# Editing a minibinder against a DUF2442 domain-containing protein

Target, a DUF2442 domain-containing protein from Hyphomicrobiales: MVSNDIVGTGVPLPRIERVEALNGRSLRVAWQSGEVHDVDVMPALLSHRLFVELRSNDELFATATKDEYGDAVVWSDGTELAATWLYELAEPAELTNDEFRSAMESLHMSLDGMAARLGIARRLVADYRKNRPIPRTVALATRHLMERQRHSG

Starting design, a 94-residue minibinder: MDKDAEFIQNLGELVNYFQQKSNPGLEKLLFRITKDLRFLIRSYPKKGKLEEKDFKNLEKSLKDIIKVTKDKELKETAKELLKEIEKKYKEQNQ

Predicted structure:
Amino acid sequence: MVSNDIVGTGVPLPRIERVEALNGRSLRVAWQSGEVHDVDVMPALLSHRLFVELRSNDELFATATKDEYGDAVVWSDGTELAATWLYELAEPAELTNDEFRSAMESLHMSLDGMAARLGIARRLVADYRKNRPIPRTVALATRHLMERQRHSG
Amino acid sequence: MDKDAEFIQNLGELVNYFQQKSNPGLEKLLFRITKDLRFLIRSYPKKGKLEEKDFKNLEKSLKDIIKVTKDKELKETAKELLKEIEKKYKEQNQ
């Protein structure tokens, strides 16, 4: 699903259009959104034993392709890395719980209103206001809402 | 608010949660859960319902991880997802 409007009825989940293995443990990713990133995936490869072969096997790493629907990178041994995780690695967006709360106050949003605008459960909004780490998609959508408010007028 | 869009968005956040969770001994089960979730994200909007086989597969995987994990956050997250999919499945079969 590709959309130029990432706010409203839901933040679109990232989908891969093309992927290419680069030197080292980087991937060049063209997203269906039109964005392109060179992404170092070594942090992800180090996080789980399932990725151990990919850490040092150049030939295996070079087999990277997108899956049929663009929701993961797949290697020839069947190992997969979700597109949502790959996008998080490409564009780490930090938004603290205090910043999320302040954004809601600035936007004059209730829990229900913010949930509707972000397309997420009310409970998640409440958690993000308190102490739940804020996922990148929520952080970006929140910053986008703030930017749009500043340009209204 | 579109409840189906909310459901799909929540599944997307949970894909990252489960795939990123480092839990020795549970890696394959966590990856299975993420693959089940990605399938649902793709299939549910097209079908307009949660198919019995897909529900049962995810239900089993969630119950398996709830049974064995000592990680309180993972257990509670899996329980909440299980409750949500059970509710969704039950409502569509009314």

The site on the target drew on loops (D5, I6, V7, V11, L13, H48, D67, Y69, D71), strands (A72, E80, A82) and helices (S47, R49, L50, T84, W85, E88). All structures and outcomes described here were predicted by computation, and none was checked by experiment.

Each variant was built on the baseline, the best design up to that point, and compared with it. Every edit refers to a binder residue. The first baseline was the starting design, which could not be placed reliably on the target.

## The binder's first two helices and their connecting loop

K21->E + K28->R came out behind in the prediction. The first edit reversed a charge in the connecting loop, and the second exchanged one positive side chain for another in helix 2. Neither design had a dependable placement, so there were no contacts to explain the difference. The starting design remained the baseline.

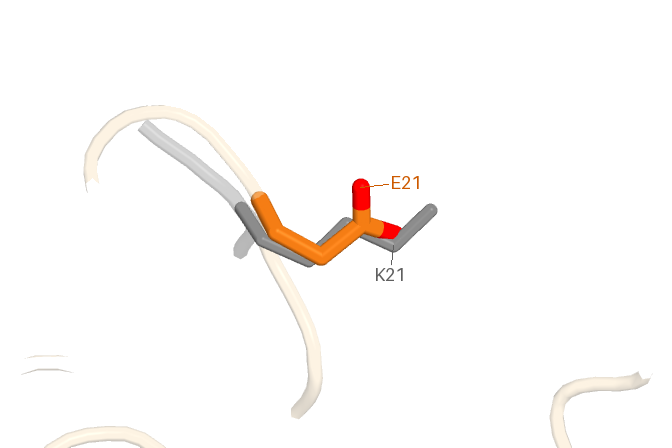
K21->E, with no target residue near enough to draw; close-ups show old side chains in gray, new ones in orange and target residues in blue. Throughout, dashed lines are the polar contacts of just the one model drawn; the text follows the consensus of the predictions, so the two can differ.

With S22->Q + F31->L + P45->V, the design came out far ahead and became the baseline. The binder now had a defined position on the target, although the edited residues contributed little direct contact. Its Q22, in the loop, grazed target S47 and H48. In helix 2, V45 brushed target Y69, and L31 had no consistent partner. Replacing proline restores a backbone NH and may have helped the local fold, but the three edits came together and none could be credited alone.

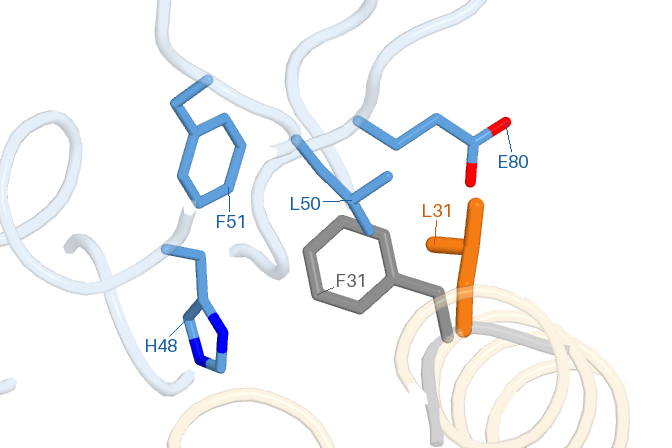
F31->L beside target H48, L50, F51 and E80.

The prediction put Q19->N + D36->Q + A78->S far behind, and the baseline stood. Binder Q19, in helix 1, had made a backbone hydrogen bond to target H48. It had also bonded to the backbone of target E80 and A82 and rested against L81, A82 and W85. Binder D36 in helix 2 and A78 in helix 4 had no regular contacts. The variant could no longer be placed reliably. Asparagine's shorter reach was one possible cause, and serine's weaker helix preference was another.

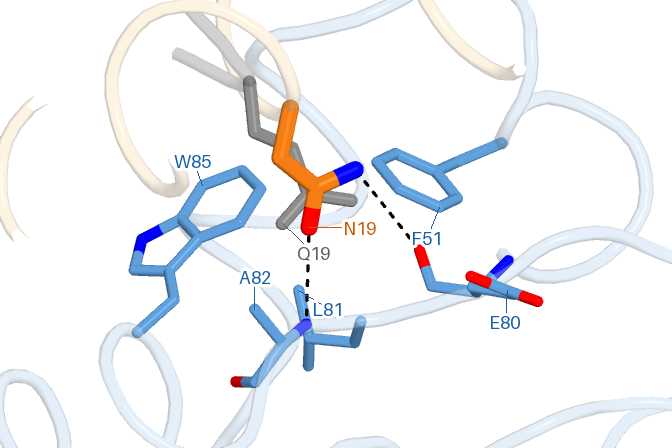
Q19->N among target F51, E80, L81, A82 and W85.

T34->G + D36->Q came out ahead and was carried forward. Neither helix 2 position held a contact with the target before or after, but farther along the helix, binder V45 gained contact with target D5. Removing a negative charge might suit a binder facing an acidic surface, though the contacts did not establish why the pair helped. The result did show that Q36 could be accommodated.

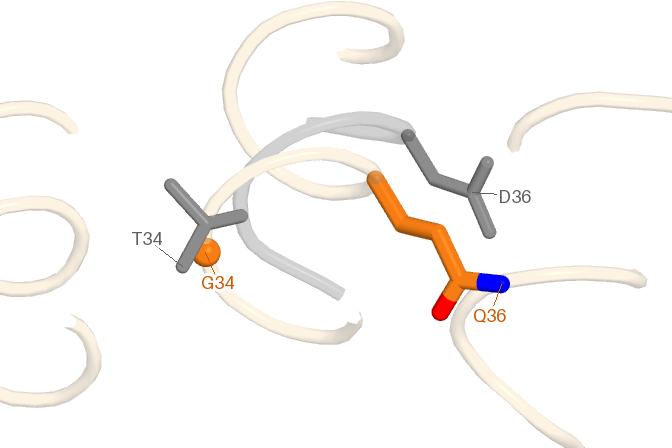
T34->G + D36->Q, with no target residue within drawing range.

## Around the target's W85 and H48

Q20->S + K28->F + K46->R fell far behind in the prediction and was dropped. Binder Q20, in helix 1, had lain against target W85 and hydrogen-bonded to E88. Serine kept the W85 contact but lost the bond, probably for lack of reach. In helix 2, F28 still met target L50 and R46 still met target Y69, as the lysines had. The binder also shifted: its Q22 settled against target S47, while its E27 lost target L50 and its V45 lost target D5. The missing bond was a plausible contributor, but it was not isolated.

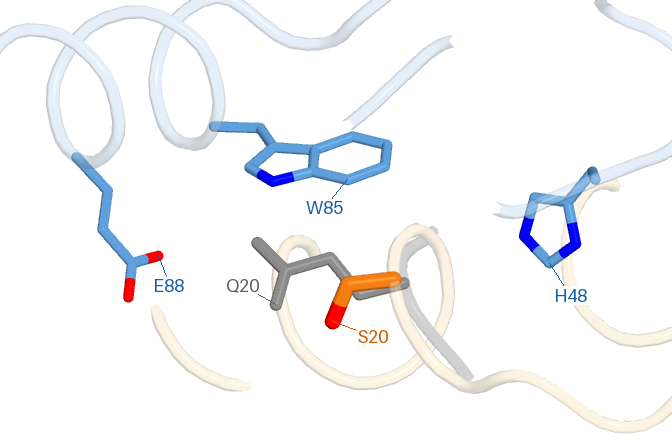
Q20->S near target H48, W85 and E88.

Q19->A + R38->P also landed far behind, leaving the baseline in place. Binder Q19 had touched target L81, A82 and W85 and made hydrogen bonds with H48 and A82. Binder R38, in helix 2, had formed salt bridges with target D67, D71 and E80. The variant had no trustworthy placement. Alanine offers no side-chain hydrogen bonding, and proline both removes the charge and tends to break a helix, so either edit could have contributed.

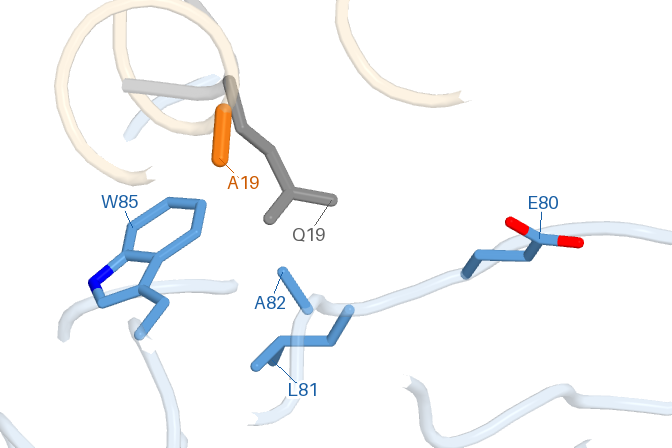
Q19->A, laid onto the baseline's pose, with target E80, L81, A82 and W85.

For N10->Y + Q19->N, the prediction came out ahead, and this variant became the baseline. Position 10 in helix 1 had no consistent target contact with either side chain. Binder N19 kept the backbone hydrogen bond to target H48 and the contact with W85, but gave up glutamine's interactions with L81 and A82. Binder E27 also lost its contact with target L50.

The improvement therefore had no evident explanation in the contacts, but it showed that position 19 did not require glutamine's full length. Both Q19->N and D36->Q had now appeared in improved designs. That cast suspicion on A78->S in the earlier variant that combined all three, although the surrounding sequence had changed too.

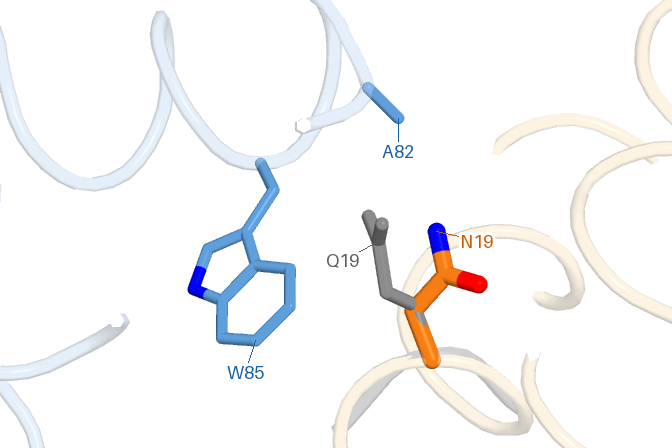
Q19->N beside target A82 and W85, with the old binder laid onto the new pose.

## The target's N-terminal loop and acidic patch

I8->L + E27->D came out far behind and was not kept. Binder I8, in helix 1, had nestled against target L13, whereas leucine only skimmed it. Binder E27, in helix 2, had rested on target H48 and hydrogen-bonded to the backbone of R49. The shorter aspartate lost that bond and hardly reached H48. The binder moved, and its D4 lost contact with target V7. Both edits preserved chemical class, which suggested that shape or reach mattered at one or both positions.

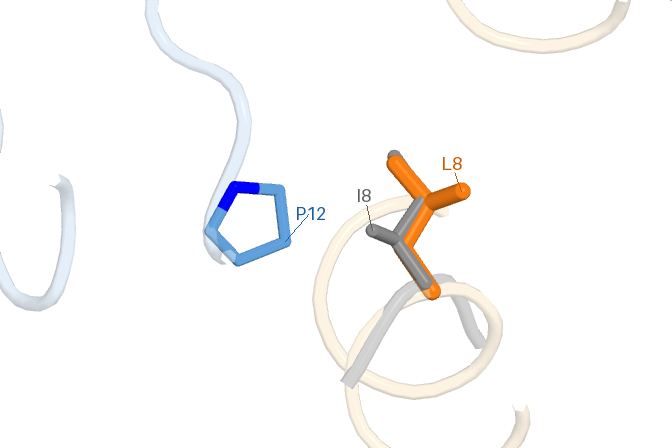
I8->L near target P12, with the old binder laid onto the new pose.

L14->M + E51->D + E84->I finished about level with the baseline, which was retained. These binder positions lay in helix 1, a loop and helix 4, respectively. None engaged the target consistently before or after, in keeping with the lack of change.

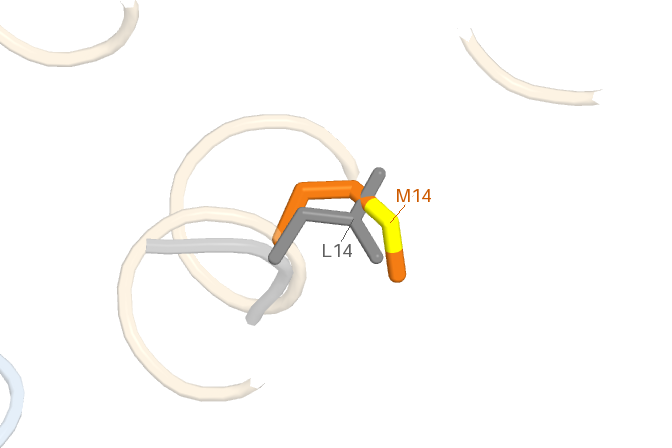
L14->M, with no target residue close enough to show.

The prediction placed E13->R + K35->L far behind, so neither edit was kept. Binder E13, in helix 1, had no regular partner. Binder K35, in helix 2, had lain against target E80 and formed a salt bridge with it. The variant lost its reliable placement. Leucine can mimic the hydrocarbon part of lysine but cannot pair with a carboxylate, making this the likelier cause, although the charge reversal at position 13 could also have mattered.

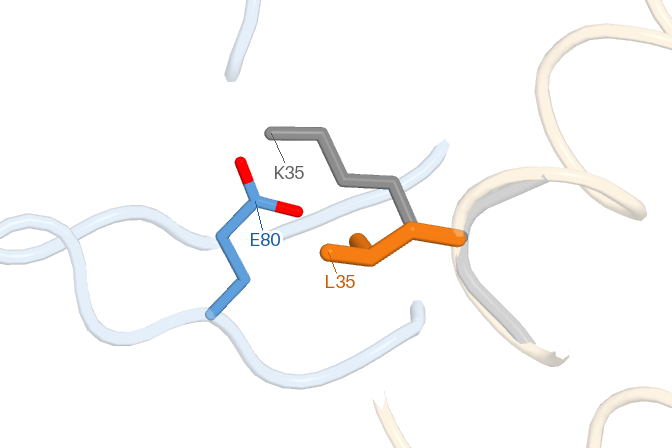
K35->L facing target E80, laid onto the baseline's pose.

A5->D + K35->I likewise ended far behind and was discarded. Binder A5, in helix 1, had made no lasting contact, while isoleucine at position 35 removed the charge that had paired with target E80. Again the binder could not be placed with confidence. Two hydrophobic replacements of K35 had given the same result alongside different edits, strengthening the inference that the salt bridge mattered.

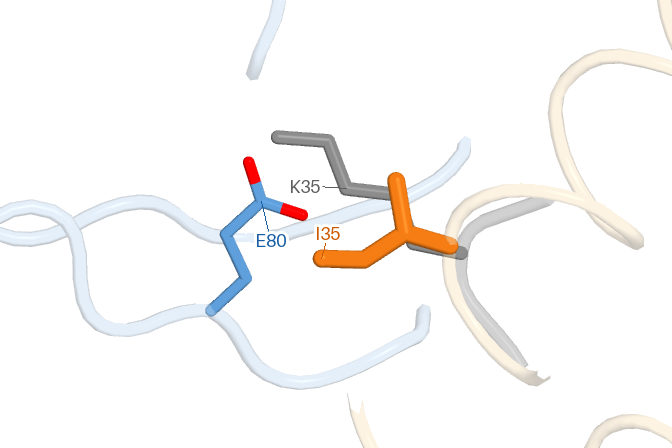
K35->I next to target E80, laid onto the baseline's pose.

D4->K + V45->S came out roughly even, and the baseline stayed. Binder D4, in helix 1, had touched target V7, but lysine found no steady partner. Binder V45 had rested against target D5 and made backbone-to-backbone hydrogen bonds with I6 and V7. Serine lost these interactions and only brushed target Y69. These contacts with the target's N-terminal end thus appeared dispensable, perhaps because that segment is flexible.

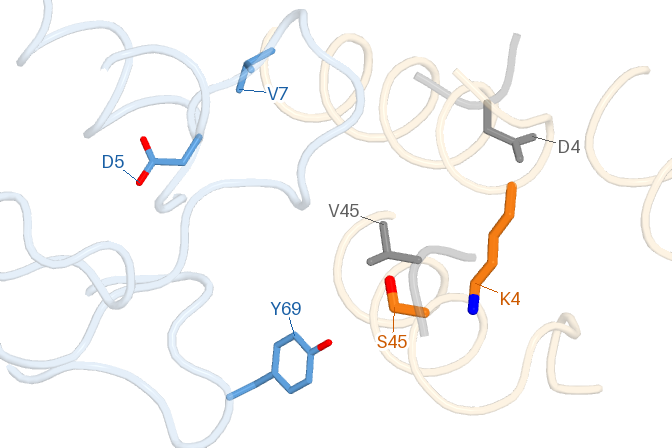
V45->S + D4->K with target D5, V7 and Y69.

## The strand face and its flanks

With K21->R + R38->K, the design dropped far behind in the prediction and was set aside. Binder K21, in the loop, had only grazed target H48, whereas binder R38 had paired with target D67, D71 and E80. The variant had no dependable placement even though both charges were preserved. Arginine's broad guanidinium group can hydrogen-bond to several carboxylates at once, and lysine's compact amino group may have been unable to span them.

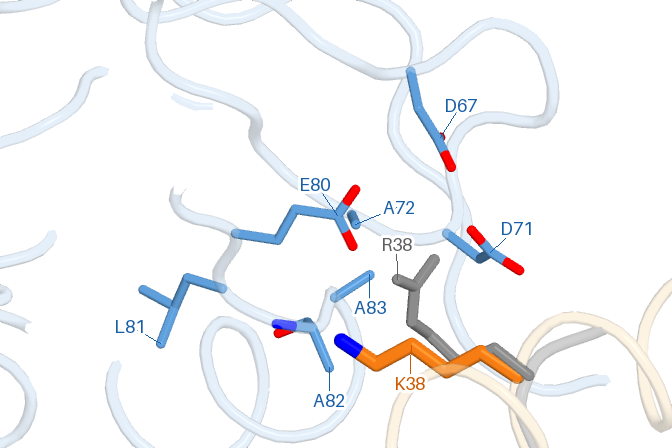
R38->K, laid onto the baseline's pose, amid target D67, D71, A72, E80, L81, A82 and A83.

D2->P + E13->W + Q20->M came out far behind, leaving the baseline unchanged. Binder positions 2, in the opening loop, and 13, in helix 1, stayed without regular contacts. Binder M20 still lay against target W85 but lacked glutamine's hydrogen bond to E88, and binder D4 lost target V7. Serine and methionine at position 20 had now both kept W85 and lost E88 in much poorer variants. This suggested a need for both length and a hydrogen-bond donor, though neither edit was tried alone.

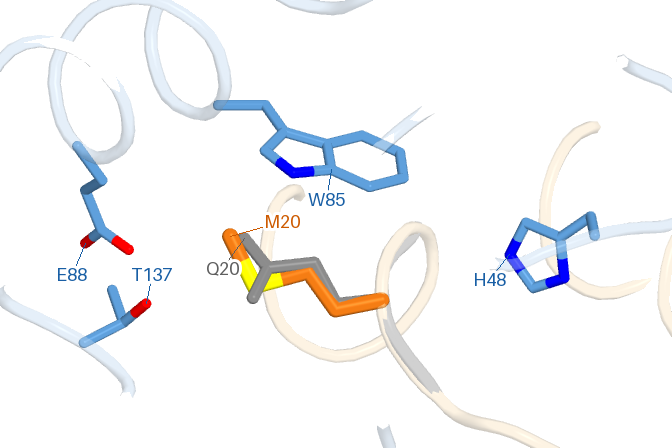
Q20->M with target H48, W85, E88 and T137, the old binder laid onto the new pose.

R38->M + I41->V + K46->T ended far behind in the prediction and was not adopted. All three positions lay in helix 2, where R38 had bridged the target's acidic cluster, I41 had leaned on target L13, and K46 had lain against target Y69. The variant could not be positioned reliably. Methionine removed the charge, while valine and threonine offered less reach. The effects could not be separated, but the result matched those of the other variants lacking R38.

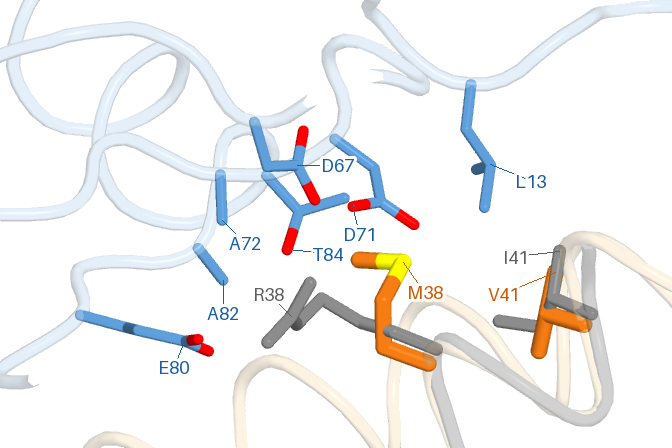
R38->M + I41->V, laid onto the baseline's pose, with target L13, D67, D71, A72, E80, A82 and T84.

## The resulting complex

The best design overall carried N10->Y + Q19->N + S22->Q + F31->L + T34->G + D36->Q + P45->V. It came out far ahead of the starting design, with a confidently predicted interface.

Final design: MDKDAEFIQYLGELVNYFNQKQNPGLEKLLLRIGKQLRFLIRSYVKKGKLEEKDFKNLEKSLKDIIKVTKDKELKETAKELLKEIEKKYKEQNQ

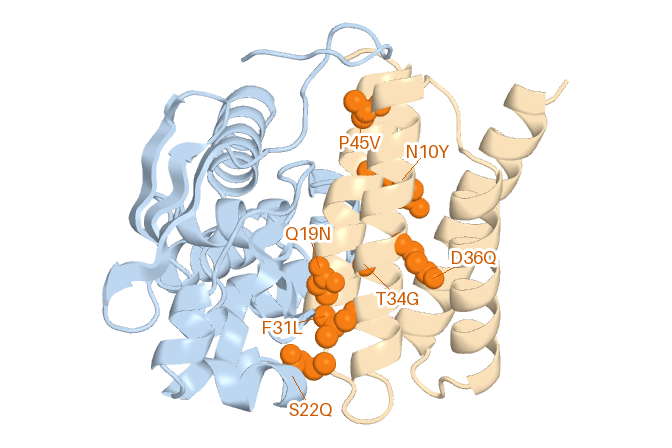
The whole final complex, with the target in pale blue, the binder in pale orange and side chains that differ from the start as orange spheres.

## What this target wants from a binder

The predictions favored positive side chains on helix 2 facing the target's acidic patch. Binder R38 paired with target D67, D71 and E80, and binder K35 with target E80. Binder R42, which was never edited, paired with target D67 and D71 and lay against Y69.

Around the target's W85, they favored amides on helix 1. Binder Q20 reached target E88, and binder N16, also unedited, hydrogen-bonded to target T84 and the backbone of T84 and W85. Binder position 19 accommodated asparagine or glutamine. Nearby, binder Q22 bonded to the backbone of target S47, and the long side chain of binder E27 reached the backbone of target R49.

Nonpolar contacts completed the modelled interface. Binder I8 and I41 met target L13, binder L31 and K28 met target L50, binder Y44 met target V7, and binder K46 met target Y69. The contacts of binder D4 and V45 seemed less important.

The predictions argued against replacing binder R38, even with lysine, making K35 hydrophobic, or removing Q20's ability to reach and bond with target E88. They also cautioned against conservative swaps at I8 and E27. Because edits always came in groups, these preferences remained inferences, best supported at positions 38, 35 and 20, where different substitutions pointed the same way.